# Nanobody variants against a Bacillota DNA-binding protein

The target was a DNA-binding protein from Bacillota, or possibly one domain of it. Its site comprised a helical surface with hydrophobic and charged side chains, and an adjoining loop rich in acidic residues that ended in an aromatic stretch.

Target sequence: MQNKLFLKTADICELLEVKQTLAYEIIGNLNKELEEQGYLTLRGKVPTKYFVKRFYGVEDTCEIPQEEGKEWFHA

Starting nanobody (VHH): EVQLVESGGGVVQPGGSLRLSCAASGFLILLYGMSWVRQAPGKGPEWVSSINPLRGRTYYADSVKGRFTISRDNSKNTLYLQMNSLRPEDTALYYCAREGPLDPRIFDKSSQGTLVTVSS

Predicted structure:
Amino acid sequence: MQNKLFLKTADICELLEVKQTLAYEIIGNLNKELEEQGYLTLRGKVPTKYFVKRFYGVEDTCEIPQEEGKEWFHA
Amino acid sequence: EVQLVESGGGVVQPGGSLRLSCAASGFLILLYGMSWVRQAPGKGPEWVSSINPLRGRTYYADSVKGRFTISRDNSKNTLYLQMNSLRPEDTALYYCAREGPLDPRIFDKSSQGTLVTVSS
């Protein structure tokens, strides 16, 4: 019971160290991604699981990719 | 609509500098991995540099390390590539690309490109 189901603007401000206006815009961007995948969203809130999934695999300690060429233009 | 529009290309002498810009619209650049890619005449695409989402750790191809700097300005939603100590082999069409939000190994959007020519 330690995880919130949703993150609000104040949570984003704390987690990403951004001001409230940018935090609201971030939530809007993430919800647009979710809507494009067919999910319903709540204005001003983003599911905690989506935030973690979206940014969990981008670790600042990750090594530079072993392969120099990335896949181009794949969705 | 997601768009990437680049600018800043041109002709410069060896040893010179240029700064490329890539203005993003339709998404927050802070939330995506972004890359610069170049393509010399008659060759395939070559990855140049990337910046991660959020904290913005940067990565460079060996051929440009120490000469090029990737950066972004979140308030202008714009990605930059500062190119110093330019060499004739840096001549190419340069474009910016956005990494897929769920798969950073895939580029899902790119700009059309701006030509950089380094010649005597």

Nothing was measured in a lab: structures and outcomes alike came from computer prediction. Residues were numbered sequentially along each chain, without an antibody numbering scheme. All mutations were in the binder, and each variant was compared with the baseline, the best design up to that point.

## p.Leu31Phe

Binder Leu31 rested against target Ile26, Asn29 and Phe55, and its backbone hydrogen-bonded to target Arg54. With phenylalanine there, the variant came out far behind in the prediction. It could not be placed reliably on the target, so its contacts were unknown. The rigid ring was probably too bulky for the space between these helical residues.

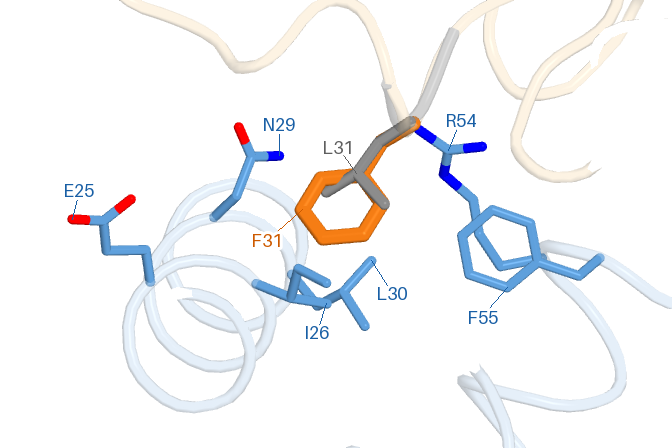
The p.Leu31Phe variant laid onto the baseline pose, with the old side chain in gray, the new one in orange, and target residues including Ile26, Asn29, Arg54 and Phe55 in blue. In every panel, a dashed line is a polar contact in that particular model; the text counts only contacts that most of the models share.

## p.Leu31Phe/p.Asn52Gln

The same replacement of Leu31, beside target Ile26 and Phe55, was paired with glutamine at binder Asn52, which had no consistent target contact. Predicted binding was much weaker, and no dependable arrangement emerged. Phenylalanine alone had already caused a large drop, so all that could be said of glutamine was that it offered no rescue.

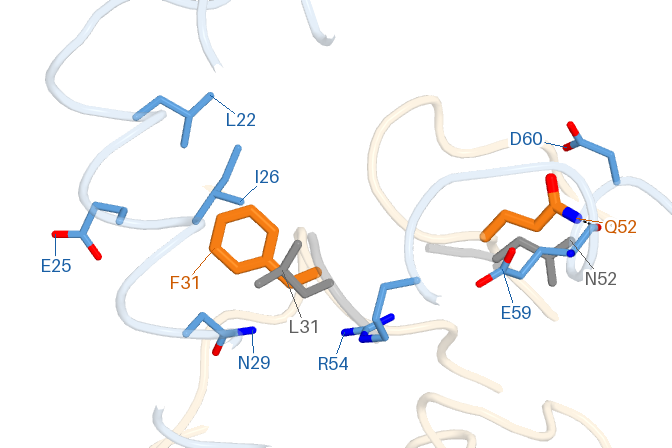
The p.Leu31Phe/p.Asn52Gln pair with target Ile26, Asn29, Arg54, Glu59 and Asp60.

## p.Asp108Arg

Binder Asp108, which only grazed target His74, was given the opposite charge. The variant ranked far worse, and its position on the target was uncertain. So slight a contact did not explain a loss this large.

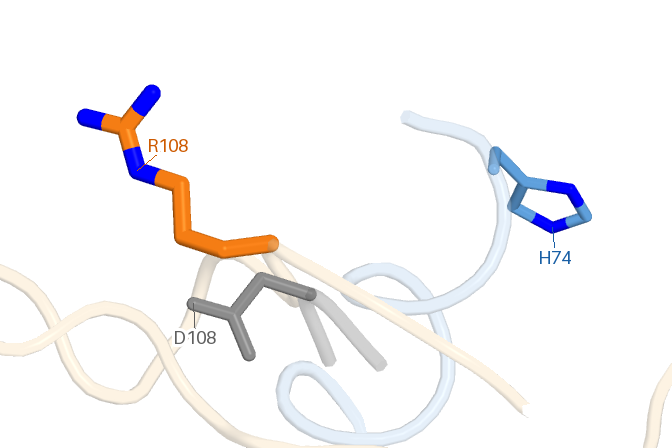
The p.Asp108Arg mutation beside target His74.

## p.Asp108Leu

Leucine replaced the same aspartate near target His74, removing the charge while staying closer in size. This too was predicted to weaken binding greatly, with no settled complex. Since both a positive and a neutral replacement fared badly, aspartate may have been supporting the shape of the binder's own loop.

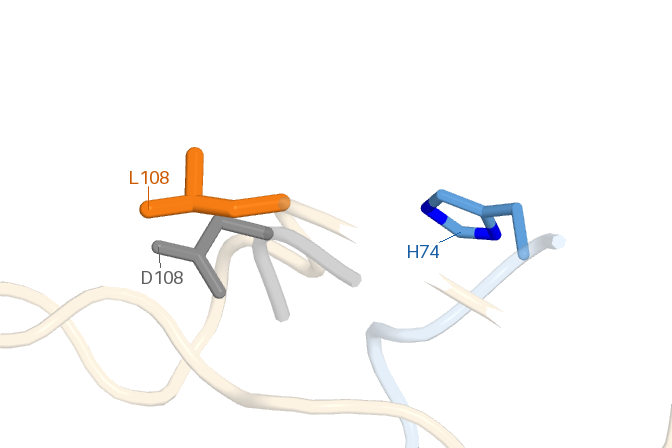
Target His74 and the p.Asp108Leu mutation.

## p.Leu28Thr

Threonine replaced binder Leu28, which lay across target Glu25, Ile26 and Asn29 and made a backbone hydrogen bond to Asn29. The variant fell far behind in the prediction and had no convincing placement. A shorter, partly polar side chain probably could not cover the helix face as leucine had.

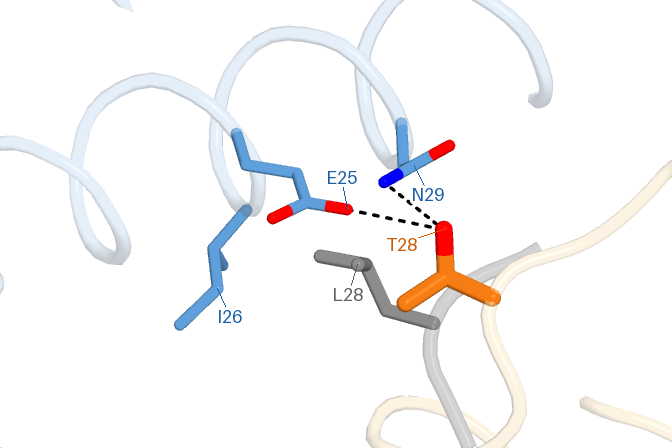
The p.Leu28Thr mutation with target Glu25, Ile26 and Asn29.

## p.Pro104Leu/p.Arg105Lys

Two binder neighbours changed together: Pro104, which brushed target Lys70, and Arg105, which shared a backbone-to-backbone hydrogen bond with target Glu71. The pair ranked much worse, leaving no trustworthy contacts to inspect. A change in loop shape could have disturbed the backbone pairing, but the effects of the two mutations could not be separated.

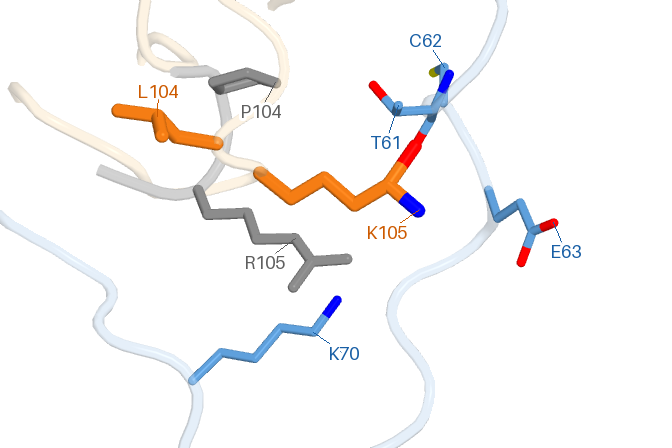
The p.Pro104Leu/p.Arg105Lys pair with target Thr61, Cys62, Glu63 and Lys70.

## p.Leu102Ser

Binder Leu102, which leaned on target Lys53, became serine. Predicted binding was far weaker, and the binder's orientation was unresolved. Lysine offers a hydrocarbon stem beneath its charged tip, and a small polar serine probably gave up the packing against it.

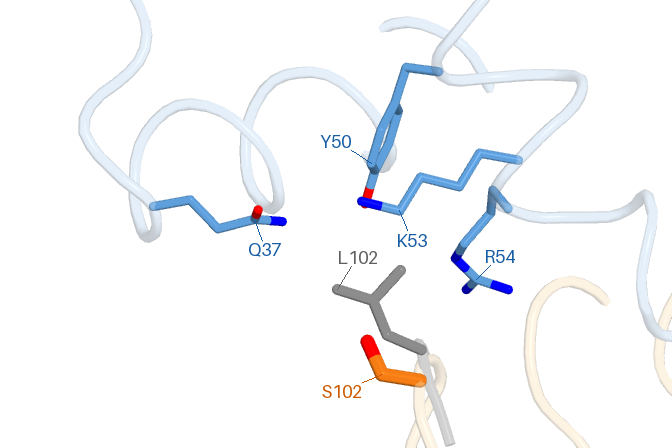
The p.Leu102Ser variant laid onto the baseline pose, with target Gln37, Tyr50, Lys53 and Arg54.

## p.Tyr32Glu

Glutamate took the place of binder Tyr32, a hydrogen-bond partner of target Asn29 and Glu33. The variant ranked far worse, so the starting design remained the baseline. No reliable complex was obtained. The likely reason was that the mutation removed a ring and a hydrogen-bond donor while bringing negative charge toward Glu33.

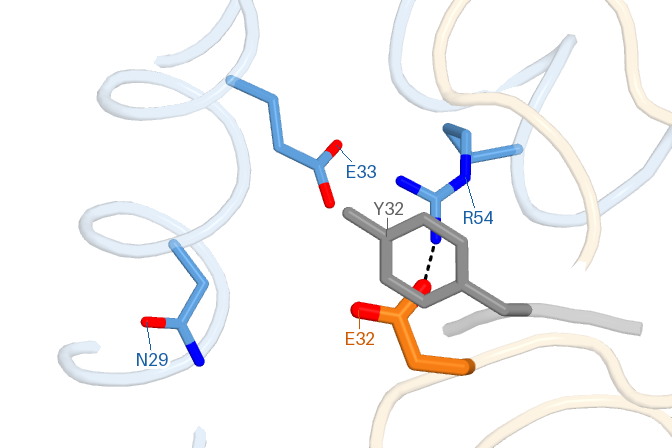
The p.Tyr32Glu mutation with target Asn29, Glu33 and Arg54.

## p.Asn52Gly/p.Phe107Tyr

Binder Asn52, with no lasting target contact, lost its side chain, while Phe107, against target Lys70 and Trp72, gained a hydroxyl. This variant came out ahead in the prediction, and both mutations entered the baseline.

Gly52 had no regular partner either, and Tyr107 packed against Trp72. Elsewhere, binder Trp47 met target Pro65, and binder Tyr59 settled against target Glu63 and hydrogen-bonded to its backbone. Binder Leu54 lost touch with target Leu16. Broader engagement of the target loop may have produced the gain, though this variant isolated neither mutation.

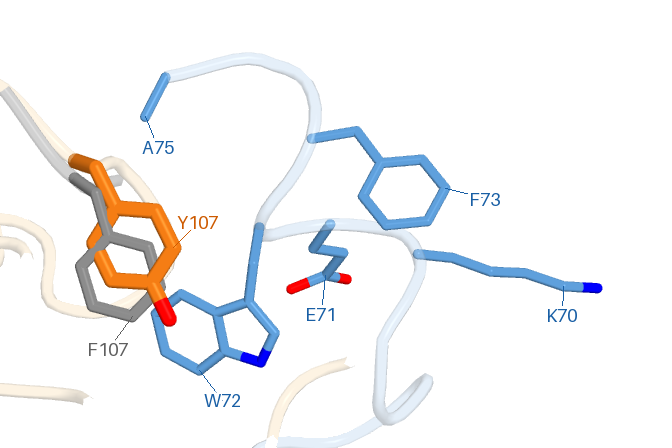
The p.Phe107Tyr mutation with target Lys70, Glu71, Trp72 and Phe73.

## p.Leu28Asn

Binder Leu28, which covered target Glu25, Ile26 and Asn29, was changed to the similarly sized but polar asparagine. The mutation was predicted to weaken binding sharply, and the binder found no well-defined position. Together with the threonine result, this suggested that the spot called for hydrophobic surface.

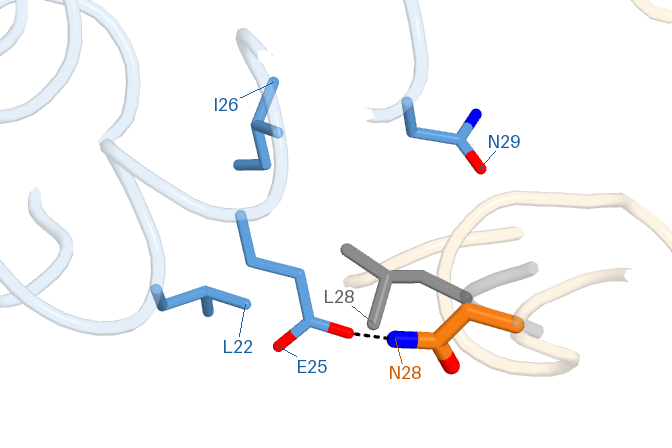
The p.Leu28Asn mutation with target Leu22, Glu25, Ile26 and Asn29.

## p.Tyr107Val

Valine replaced binder Tyr107, whose ring lay against target Trp72. The variant ranked worse and was not kept. Val107 only skimmed target Trp72 and Ala75, although binder Val37 gained a contact with target Phe73. The short side chain probably lacked the reach and flat surface needed to pack against tryptophan.

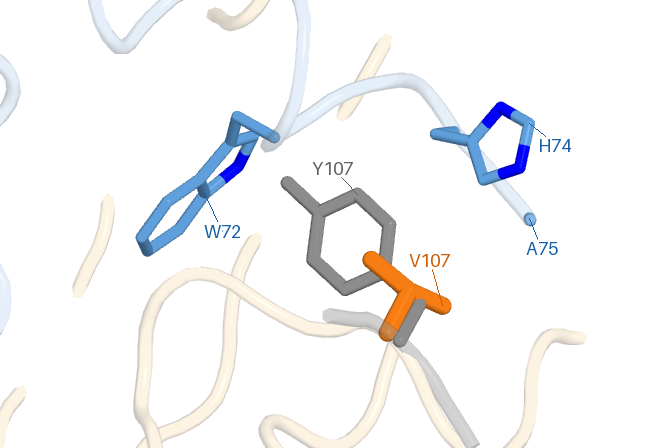
The p.Tyr107Val mutation with target Trp72, His74 and Ala75.

## p.Leu31Ile

Binder Leu31, nestled among target Ile26, Asn29 and Phe55, was exchanged for its isomer. Predicted binding was stronger, and isoleucine was carried forward.

Ile31 kept those partners and the backbone hydrogen bond to target Arg54. Packing was lost elsewhere, between binder Tyr32, Trp47 and Pro53 and target Glu33, Pro65 and Val58, respectively. The contacts therefore did not explain the gain. Branching closer to the backbone may have fitted better in a space that seemed too tight for phenylalanine.

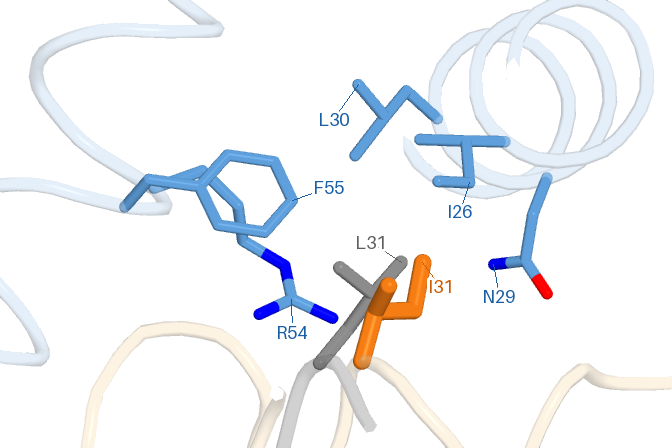
The p.Leu31Ile mutation with target Ile26, Asn29, Leu30, Arg54 and Phe55.

## p.Tyr107Phe

Binder Tyr107, now against target Trp72 and Phe73, was returned to phenylalanine. The two designs were about level in the prediction, and tyrosine stayed. Phe107 contacted target Lys70 and Trp72, so the ring appeared to matter more than the hydroxyl. This pointed toward Gly52 as the source of the earlier paired gain, although the baseline had changed in between.

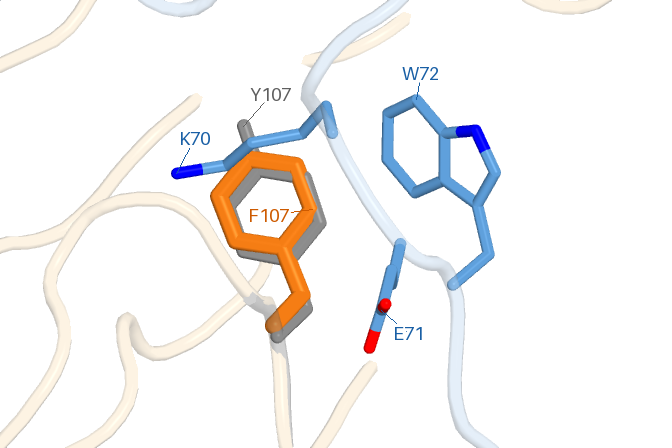
The p.Tyr107Phe mutation with the old binder laid onto the new pose, beside target Lys70, Glu71 and Trp72.

## p.Ile106Val

Binder Ile106, in marginal contact with target Trp72, was shortened to valine. Predicted binding was essentially unchanged, and the baseline stood. The binder shifted, leaving Val106 just within reach of target Glu71. Binder Pro53 and Tyr95 picked up target Val58 and Trp72, respectively, while binder Tyr107 lost target Phe73. These changes may have offset one another.

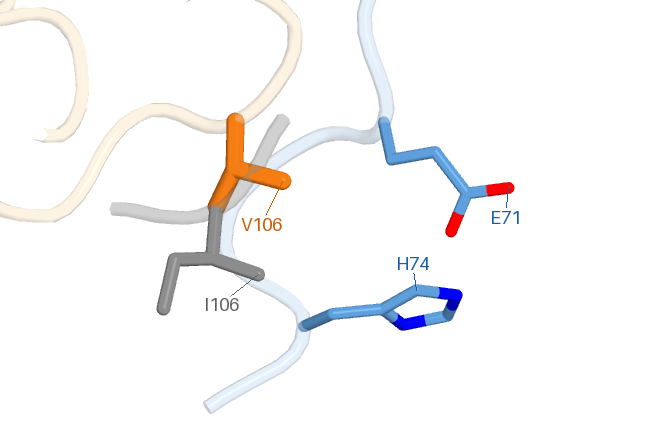
The p.Ile106Val mutation with target Glu71 and His74.

## p.Pro53Lys

Lysine replaced binder Pro53, which had no persistent target contact in this baseline. The variant ranked better and became the new baseline.

The binder moved on the target, and Lys53 hydrogen-bonded to the backbone of target Arg54, even though this brought two positive charges close together. The new bond, perhaps helped by release from proline's backbone constraint, may have outweighed the repulsion.

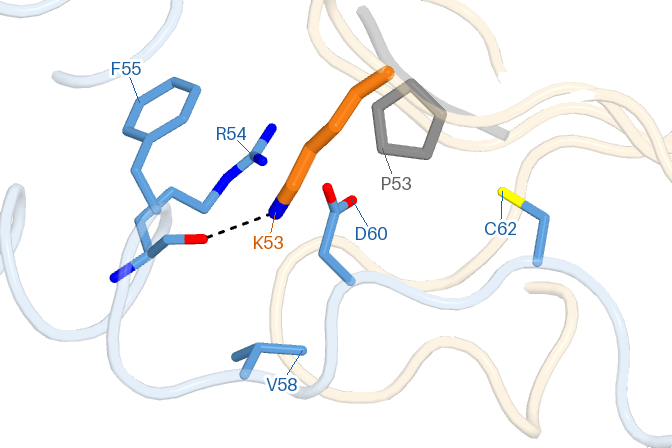
The p.Pro53Lys mutation with target Arg54, Phe55, Val58 and Asp60.

## p.Ser50Val

Binder Ser50, which lightly touched target Cys62, became valine. The variant ranked about the same and was not carried forward. Val50 sat against target Thr61, and binder Pro104 gained contact with target Cys62. Extra packing on this part of the loop apparently added little.

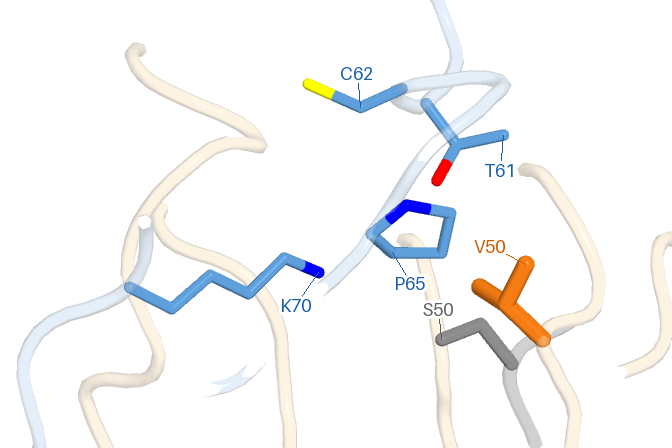
The p.Ser50Val mutation with target Thr61, Cys62, Pro65 and Lys70.

## p.Tyr59Arg/p.Pro104Asn

Arginine replaced binder Tyr59, which lay along target Cys62 and Glu63, and asparagine replaced binder Pro104, whose backbone hydrogen-bonded to target Lys70. Predicted binding hardly moved, so neither was kept.

Arg59 packed against Cys62 and bonded to its backbone. Asn104 retained the Lys70 bond and added one to the backbone of target Glu59. The new bonds may have compensated for lost packing on Glu63. Proline at 104 was dispensable, at least in this pairing.

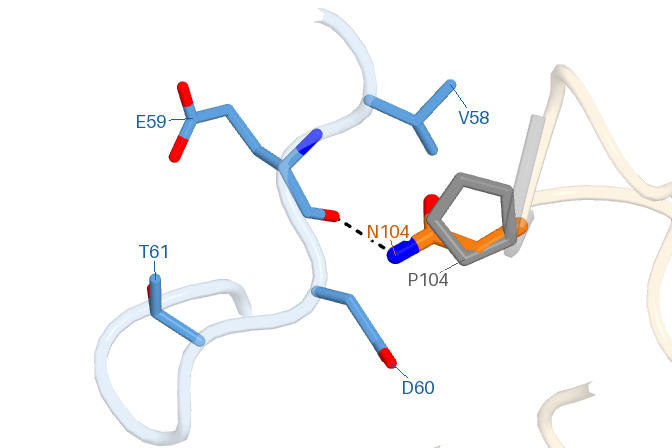
The p.Pro104Asn mutation with target Val58, Glu59, Asp60 and Thr61.

## p.Ile106His

Binder Ile106, by now resting on target Glu71, was changed to histidine. The prediction put the variant roughly even with the baseline, which was retained. His106 made only a glancing contact with Glu71. As with valine, the result suggested that little depended on this side chain's packing.

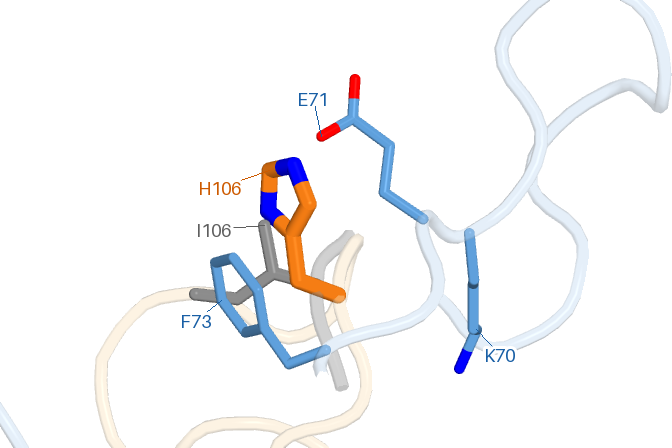
The p.Ile106His mutation with target Lys70, Glu71 and Phe73.

## p.Tyr107Phe on the Lys53 baseline

The hydroxyl was again removed from binder Tyr107, which here contacted target Lys70 and Trp72 and paired its backbone with that of target Glu71. The ranking was about the same, and tyrosine remained. Phe107 lay against target Trp72 and Phe73. Either ring maintained the Trp72 contact, which probably explained why they were interchangeable while valine ranked worse.

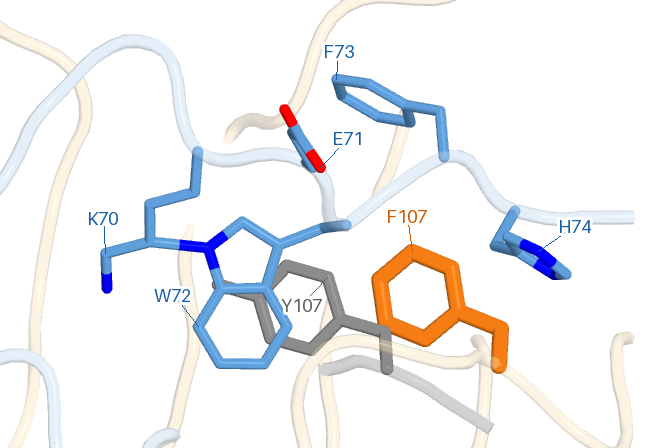
The p.Tyr107Phe mutation with target Lys70, Glu71, Trp72 and Phe73.

## The resulting design

The best design overall carried p.Leu31Ile/p.Asn52Gly/p.Pro53Lys/p.Phe107Tyr. It ranked far better than the start, and its interface was predicted with moderate confidence.

Final nanobody: EVQLVESGGGVVQPGGSLRLSCAASGFLILIYGMSWVRQAPGKGPEWVSSIGKLRGRTYYADSVKGRFTISRDNSKNTLYLQMNSLRPEDTALYYCAREGPLDPRIYDKSSQGTLVTVSS

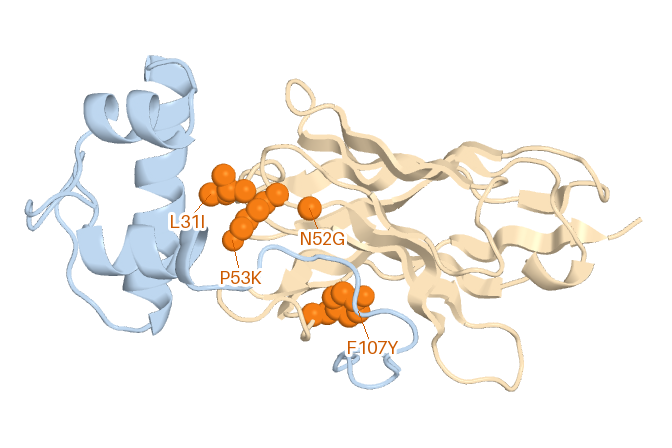
The whole final complex, with the target in pale blue, the binder in pale orange and the side chains that differ from the start as orange spheres.

## What the predictions favored in a binder

On the target helices, the predictions favored aliphatic side chains of the right size: binder Leu28 against target Glu25 and Ile26, binder Ile31 among target Ile26, Asn29 and Phe55, and binder Leu102 against target Tyr50, Lys53 and Arg54. Binder Tyr32 supplied hydrogen bonds to target Asn29 and Glu33. At binder position 53, a lysine that reached the backbone of target Arg54 was preferred to proline. Glycine beside it at 52 may also have helped, but was never tested alone.

On the target loop, the predictions favored an aromatic ring at binder position 107, either tyrosine or phenylalanine, against target Trp72. Backbone hydrogen bonds to target Lys70 and Glu71 accompanied it. Binder positions 50 and 106, and 59 and 104 as a pair, accepted the replacements described without gain.

The changes to avoid, by these predictions, were small polar residues at binder positions 28 and 102, phenylalanine at 31, glutamate at 32, valine at 107, and leucine at 104 combined with lysine at 105. They also favored keeping binder Asp108, where slight contact with the target was a poor guide to the cost of replacing it.